Biochemist: The target is an HTH araC/xylS-type domain-containing protein: METLAAKIPKKIFARQHEITADYLKAIDKHLDDILSGAAIDMYEIRDFAEHLHIHPTHLSNTIKLTTGKAPCYFIEHRILDIVRDQLVNTNMPIAEIARKLTYDPSNFTKFFKHFEGITPNKYRQSNQKTETVTI

The starting nanobody, numbered sequentially along its chain: QVQLVEYGGGSVQAGGYLRLSCVASGSISNLYWMGWYRQAPGKERELVASIIGDYSTYYADSVKGRFTISRDNAKNTVYLQMNSLKPEDTAVYYCAASDSFRFTNEYWGQGTQVTVSS

This is the structural model for those sequences.
């Protein structure tokens, strides 16, 4: 017995997943450009939609449909992955990590603390054998 | 262009409860992040609770389990339910918001006094 998903035309289903894949690739590419200095401004969701030549509402609906998550979820979590890696695997000053990601240090701490529950400095202390560094 | 107004402050006995609300108005479509700060006399302003969209929340350790943040996106309103209040919760409570995960624009309310008597 076929599932309800099997009744949707393959072309439409595949296109929704292509948009999702392209969005996720665009996030990764943009963050690489930010970290290298090739880009100086962090994209908002509307900028990703413009880059992909689709309306922001269409992007949001497609991402929600295919992943169950808001579009912001993916860029937030990619940034968090980068930050956690830098905090654990390098001694880069926390203010420099923030600046490379185009954040003021206070805004960076607010962002990180919202998701991790602790400051970047406390996170580093808990996950490295290191001396205390205050932001 | 964005204005935040806090409501619900007041005086209450220790162990009591209050519910704060913050209504956003002006040139907005949807605010990304909304939060509550507080500042007691002689102390630095501290983030108490915040919410992103309707799916991610943060609480300071000092209020976990006692305070709950929630949001009505249709009304551009954020709430702070404050239970089991302690004298240490006495402060001016400020609503804040940002329209972006970049936090490049921040909007602030004028604050509301919460006083908890022992």
């Amino acid at each position: 017995m076929e599932t309800l998903a099997a009744k949707i035309p393959k072309k439409i289903f595949a296109r929704q997943h292509e948009i999702t894949a392209d969005y996720l690739k665009a996030i990764d590419k943009h963050l690489d450009d930010i970290l290298s200095g090739a880009a100086i401004d962090m994209y908002e969701i509307r900028d990703f939609a413009e880059h992909l030549h689709i309306h922001p509402t269409h992007l949001s609906n497609t991402i929600k449909l295919t992943t169950g998550k808001a579009p912001c979820y993916f860029i937030e979590h990619r940034i968090l992955d980068i930050v956690r890696d830098q905090l654990v695997n390098t001694n880069m000053p926390i203010a420099e990590i923030a600046r490379k990601l185009t954040y003021d240090p206070s805004n960076f701490t607010k962002f990180f603390k919202h998701f991790e529950g602790i400051t970047p400095n406390k996170y580093r202390q808990s996950n490295q054998k290191t001396e205390t560094v205050t932001i | 262009q964005v204005q935040l107004v806090e409501y619900g402050g007041g005086s209450v006995q220790a162990g009591g409860y209050l519910r704060l609300s913050c209504v956003a108005s002006g040139s907005i479509s949807n605010l990304y992040w909304m939060g509550w700060y507080r500042q007691a006399p002689g102390k630095e302003r501290e983030l108490v609770a915040s919410i992103i969209g309707d799916y991610s929340t943060y609480y300071a350790d000092s209020v976990k389990g006692r305070f709950t943040i929630s949001r009505d996106n249709a009304k551009n309103t954020v709430y702070l339910q404050m239970n089991s209040l302690k004298p240490e919760d006495t402060a001016v409570y400020y609503c804040a918001a940002s329209d972006s995960f970049r936090f490049t624009n921040e909007y602030w309310g004028q604050g509301t006094q919460v006083t908890v008597s022992s």

Structural biologist: Every structure and change in binding here comes from prediction, not measurement.

Biochemist: What do Tyr32Arg and Ile51Lys do?

Structural biologist: Tyr32 in CDR1 rests on the target's Cys72 and hydrogen-bonds to Glu76; Ile51 in CDR2 grazes His114. Predicted affinity falls sharply, with no reliable pose. Ile51 probably faces the nanobody's core, where charge is costly.

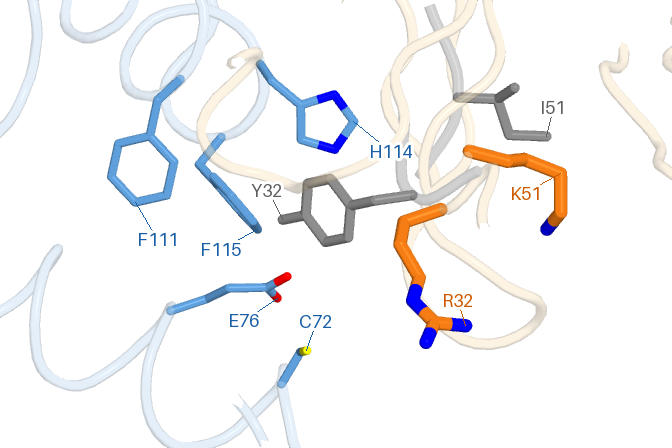
Tyr32Arg and Ile51Lys near target Cys72, Glu76 and His114, with old side chains gray, new ones orange and target residues blue. In every panel, a dashed line is a polar contact in that particular model; the text follows the consensus of the predictions, so the two can differ.

Biochemist: And Ser50Ala, Ser100Arg and Arg102Asn?

Structural biologist: Ser50 hydrogen-bonds to the target's His114. In CDR3, Ser100 bonds to target Glu44, and Arg102 to target Met42 and Thr102. The mutant is disfavored by the calculation. Arg100 forms a salt bridge with Glu44, but the bonds to His114 and Met42 disappear, perhaps outweighing it.

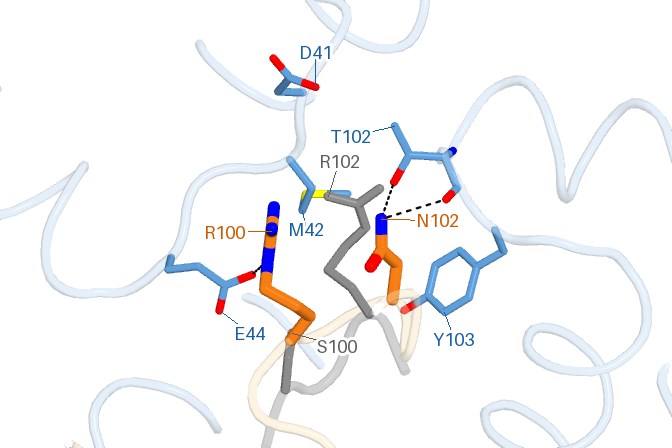
Arg102Asn and Ser100Arg beside target Met42, Glu44 and Thr102.

Biochemist: What about Ile52Leu with Ser100Tyr?

Structural biologist: Ile52 in CDR2 lies against the target's His114 and Phe115, while Ser100 bonds to Glu44. The pair is predicted to destabilize the complex severely, leaving its geometry uncertain. Leucine's different branching or tyrosine's bulk could be responsible.

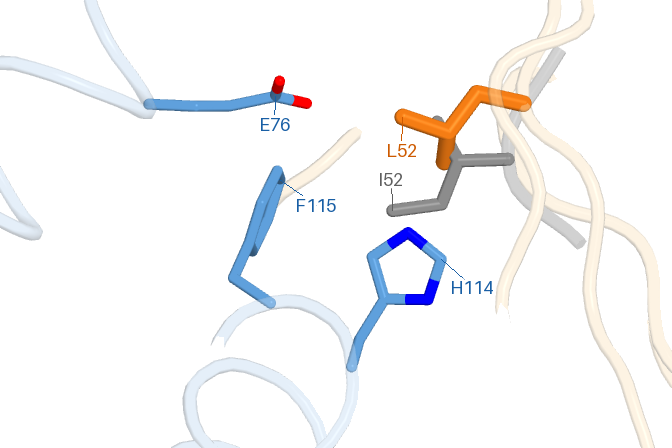
Ile52Leu beside target His114 and Phe115.

Biochemist: Thr57Asn and Phe103Trp?

Structural biologist: Thr57 in CDR2 brushes the target's His114. Phe103 in CDR3 contacts Lys110 and Phe111, and its backbone bonds to Asn107. Predicted affinity is essentially unchanged, so the starting design remains the reference. Tryptophan keeps those contacts, suggesting room for a larger aromatic ring.

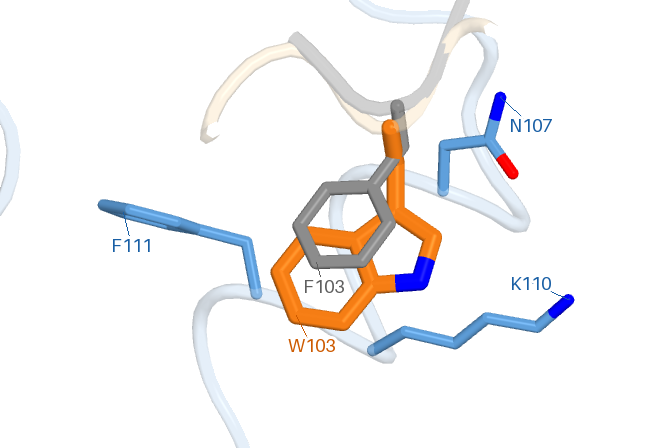
Phe103Trp beside target Asn107, Lys110 and Phe111.

Biochemist: How do Ser100Asn, Arg102Asn and Thr104Met fare?

Structural biologist: Ser100 bonds to target Glu44, Arg102 holds target Met42 and Thr102, and Thr104 in CDR3 skims Asn107. Together they are expected to hurt badly. Asn100 keeps the Glu44 bond, but Asn102 makes only glancing contacts and Met104 no lasting ones, which may loosen the loop.

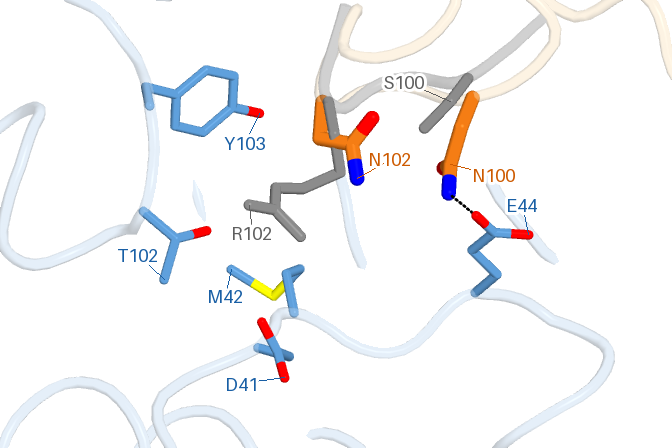
Arg102Asn and Ser100Asn near target Met42, Glu44 and Thr102.

Biochemist: Take Ile52Ser, Tyr58Asp and Glu106Lys.

Structural biologist: Ile52 and Tyr58 in CDR2 cover the target's Lys113, His114, Phe115 and Gly117; Glu106 in CDR3 pairs with Lys110. These mutations are predicted to weaken binding greatly, and no dependable pose emerges. They remove nonpolar surface and probably turn a charge attraction into repulsion.

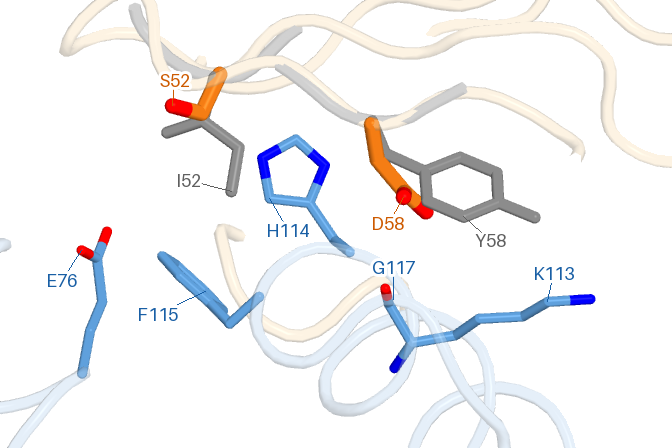
Tyr58Asp and Ile52Ser laid onto the reference pose, near target Lys113, His114 and Phe115.

Biochemist: What if Ile52Ser comes with Arg102Ile?

Structural biologist: Ile52 touches target His114 and Phe115, and Arg102 bonds to target Met42 and Thr102. The calculation strongly disfavors this mutant and cannot place it confidently. Serine offers less packing and isoleucine's side chain cannot hydrogen-bond, so both patches may suffer.

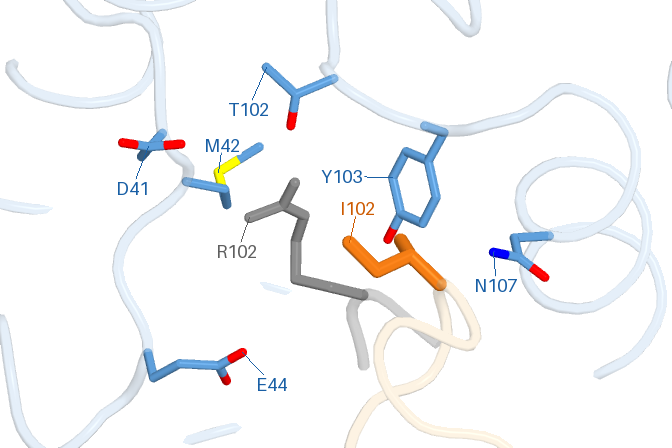
Arg102Ile laid onto the reference pose, near target Met42, Glu44 and Thr102.

Biochemist: Ser50Asn and Thr57Tyr?

Structural biologist: Both sit by the target's His114, Ser50 hydrogen-bonding and Thr57 only grazing it. Predicted affinity falls steeply, without a trustworthy pose. Two larger side chains might crowd that histidine.

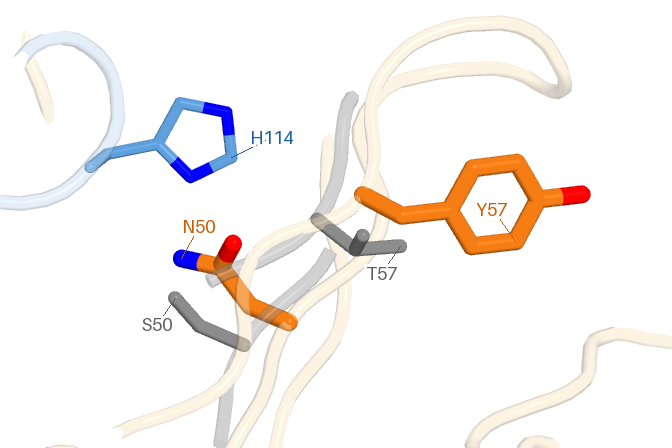
Ser50Asn and Thr57Tyr around target His114.

Biochemist: What happens with Ile52Thr, Tyr58Val and Glu106Trp?

Structural biologist: Ile52 and Tyr58 flank the target's His114, and Glu106 forms the salt bridge to Lys110. A large destabilization is predicted, with the binding mode unresolved. Smaller CDR2 residues presumably cover less surface, and tryptophan cannot replace the charge.

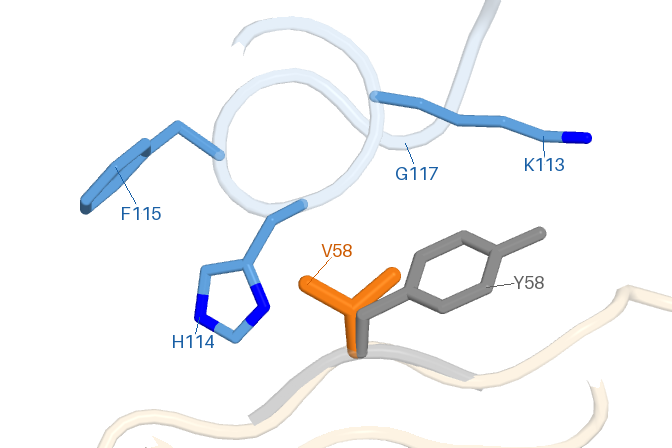
Tyr58Val laid onto the reference pose, near target Lys113, His114 and Gly117.

Biochemist: And Ser56Thr, Ser100Val and Phe103Ile?

Structural biologist: Ser56 in CDR2 bonds to target His114 through backbone and side chain, Ser100 bonds to Glu44, and Phe103 meets Asn107, Lys110 and Phe111. This combination is expected to hurt considerably, and its pose is doubtful. Losing a hydroxyl at 100 or the ring at 103 could explain it.

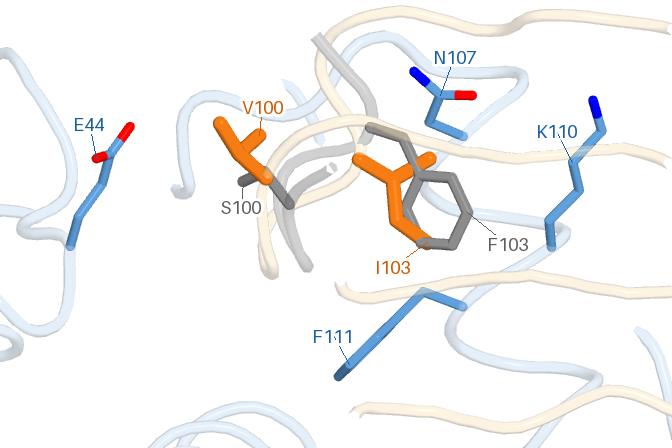
Phe103Ile and Ser100Val near target Glu44, Asn107, Lys110 and Phe111.

Biochemist: What about Phe101Tyr with Arg102Thr?

Structural biologist: Phe101 in CDR3 nestles among the target's Met42, Glu44, Ile75 and Ile79, while Arg102 bonds to target Met42 and Thr102. Predicted affinity rises, and this mutant becomes the reference. Tyr101 hydrogen-bonds to the target's Tyr43 backbone and contacts Ile45, Cys72 and Ile75. The binder's new Thr102 touches Met42 and bonds to Glu44. Both hydroxyls find partners, so either may contribute.

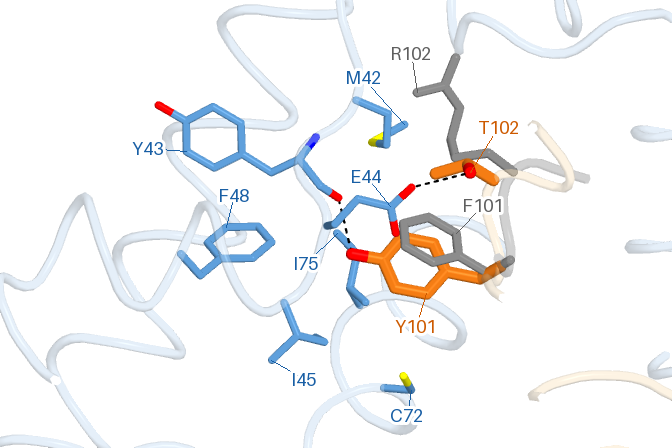
Phe101Tyr and Arg102Thr among target Met42, Tyr43, Glu44, Cys72 and Ile75.

Biochemist: From there, Trp33Tyr and Thr57Pro?

Structural biologist: Trp33 in CDR1 leans on the target's Lys110, and Thr57 brushes His114. The mutations are predicted to weaken binding markedly. Tyr33 makes no persistent contact, and neighboring the proline, Ser56 loses a bond to His114. The smaller ring may fall short, while proline may distort CDR2.

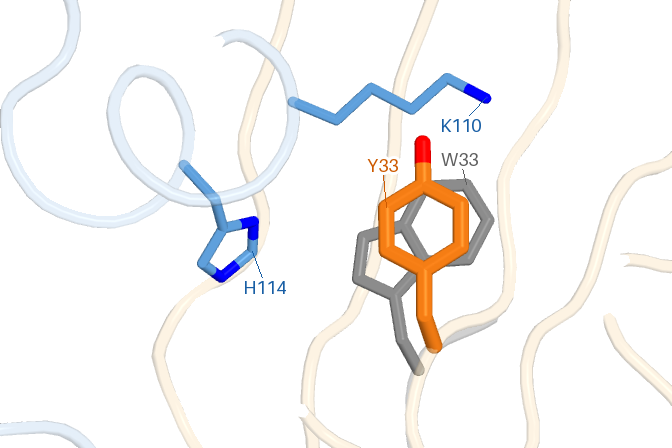
Trp33Tyr near target Lys110 and His114.

Biochemist: Ser100Tyr with Tyr101Glu?

Structural biologist: Ser100 bonds to target Glu44; Tyr101 sits against Ile45, Cys72 and Ile75 and bonds to Tyr43. The pair is heavily disfavored by the calculation, with no convincing pose. Glutamate would put charge into a largely nonpolar pocket, and Tyr100 may add crowding.

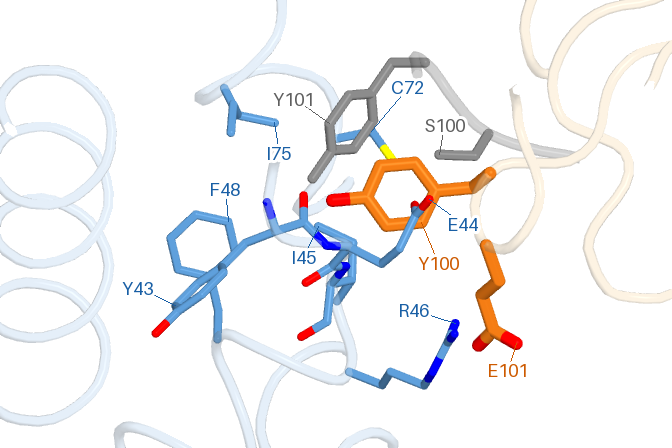
Tyr101Glu and Ser100Tyr laid onto the reference pose, near target Tyr43, Glu44, Ile45 and Ile75.

Biochemist: How about Tyr32Asn, Asp99Glu and Thr104Arg?

Structural biologist: Tyr32 touches target Cys72 and bonds to Glu76, whereas Asp99 and Thr104 in CDR3 have no steady partners. The trio is predicted to stabilize the complex and becomes the reference. Arg104 forms a salt bridge with target Glu44 and bonds to the Met42 backbone. Asn32 makes little contact, but Ser100 switches from Glu44 to Glu76. These bonds plausibly outweigh the like charges, with Glu99 near target Glu44 and Arg104 near target Arg46, though no mutation is tested alone.

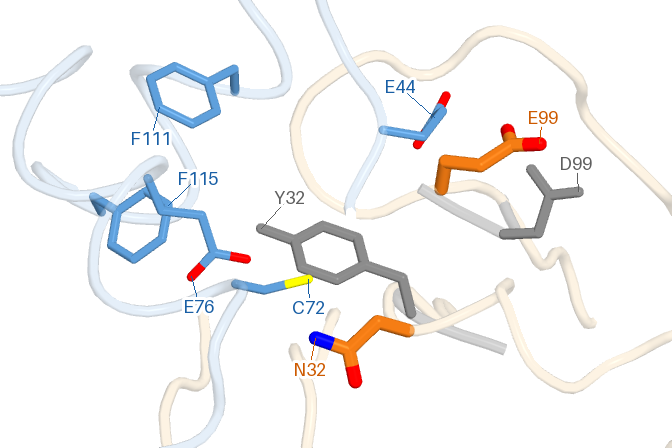
Tyr32Asn and Asp99Glu near target Glu44, Cys72 and Glu76.

Biochemist: And Ile51Tyr, Tyr55Trp and Thr102Lys?

Structural biologist: Ile51 grazes target His114, Tyr55 in CDR2 contacts Tyr73 and bonds to Glu76, and the binder's Thr102 touches Met42 and bonds to Glu44. Predicted affinity falls a long way, and the pose is unreliable. Two hydrogen-bonding hydroxyls go, and Tyr51 may strain the core.

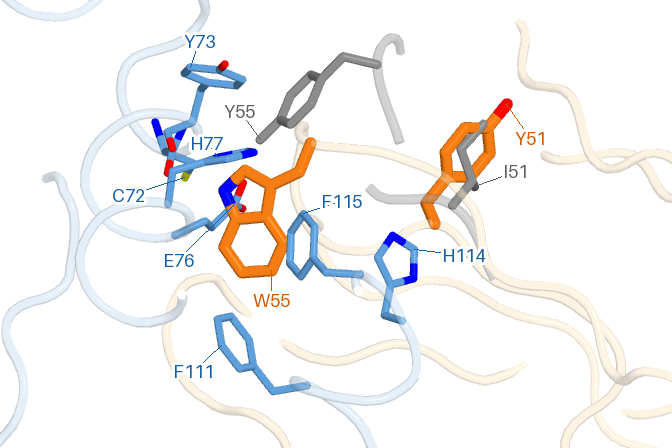
Tyr55Trp and Ile51Tyr laid onto the reference pose, near target Tyr73, Glu76 and His114.

Biochemist: What do Thr57Ile and Phe103Lys do?

Structural biologist: Thr57 skims target His114, while Phe103 lies against Asn107, Lys110 and Phe111. They are expected to hurt substantially, with no credible pose. Lysine would replace aromatic packing with a positive charge beside Lys110, a likely penalty.

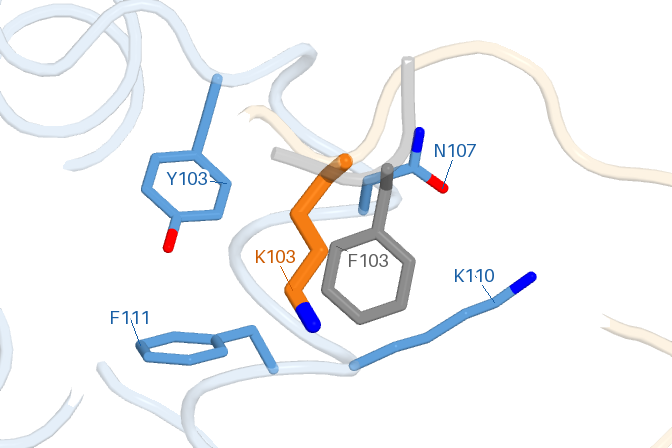
Phe103Lys near target Asn107, Lys110 and Phe111.

Biochemist: Which design comes out best?

Structural biologist: The one carrying Tyr32Asn, Asp99Glu, Phe101Tyr, Arg102Thr and Thr104Arg, with a confidently modelled interface and predicted affinity far above the start: QVQLVEYGGGSVQAGGYLRLSCVASGSISNLNWMGWYRQAPGKERELVASIIGDYSTYYADSVKGRFTISRDNAKNTVYLQMNSLKPEDTAVYYCAASESYTFRNEYWGQGTQVTVSS

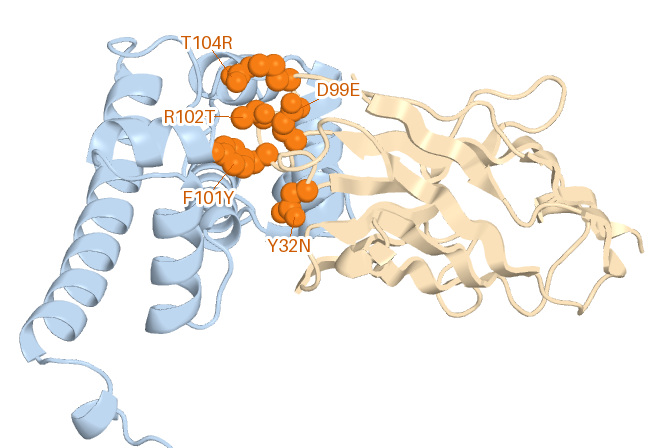
The final complex, with the target pale blue, the binder pale orange and mutated side chains as orange spheres.

Biochemist: So what does this target want from a binder?

Structural biologist: The predictions favor two aromatic anchors in CDR3: tyrosine at 101, packing among the target's Met42, Cys72, Ile75 and Ile79 while bonding to the Tyr43 backbone, and phenylalanine or tryptophan at 103 against Phe111. Around them, they favor polar partners for the target's acids: Thr102 and Arg104 for Glu44, and Ser100 and Tyr55 for Glu76.

The target's His114 is held by the small hydroxyls of Ser50 and Ser56, with Ile52 and Tyr58 packing alongside. Its Lys110 takes Trp33's ring, a hydrogen bond from framework Tyr37 and Glu106's negative charge.

The calculations argue against charging either anchor, replacing Ile51 or Ile52, shrinking Trp33 or Tyr58, putting bulk at 100, or removing the acid at 106. Because every mutant combines mutations, each of these preferences remains an inference.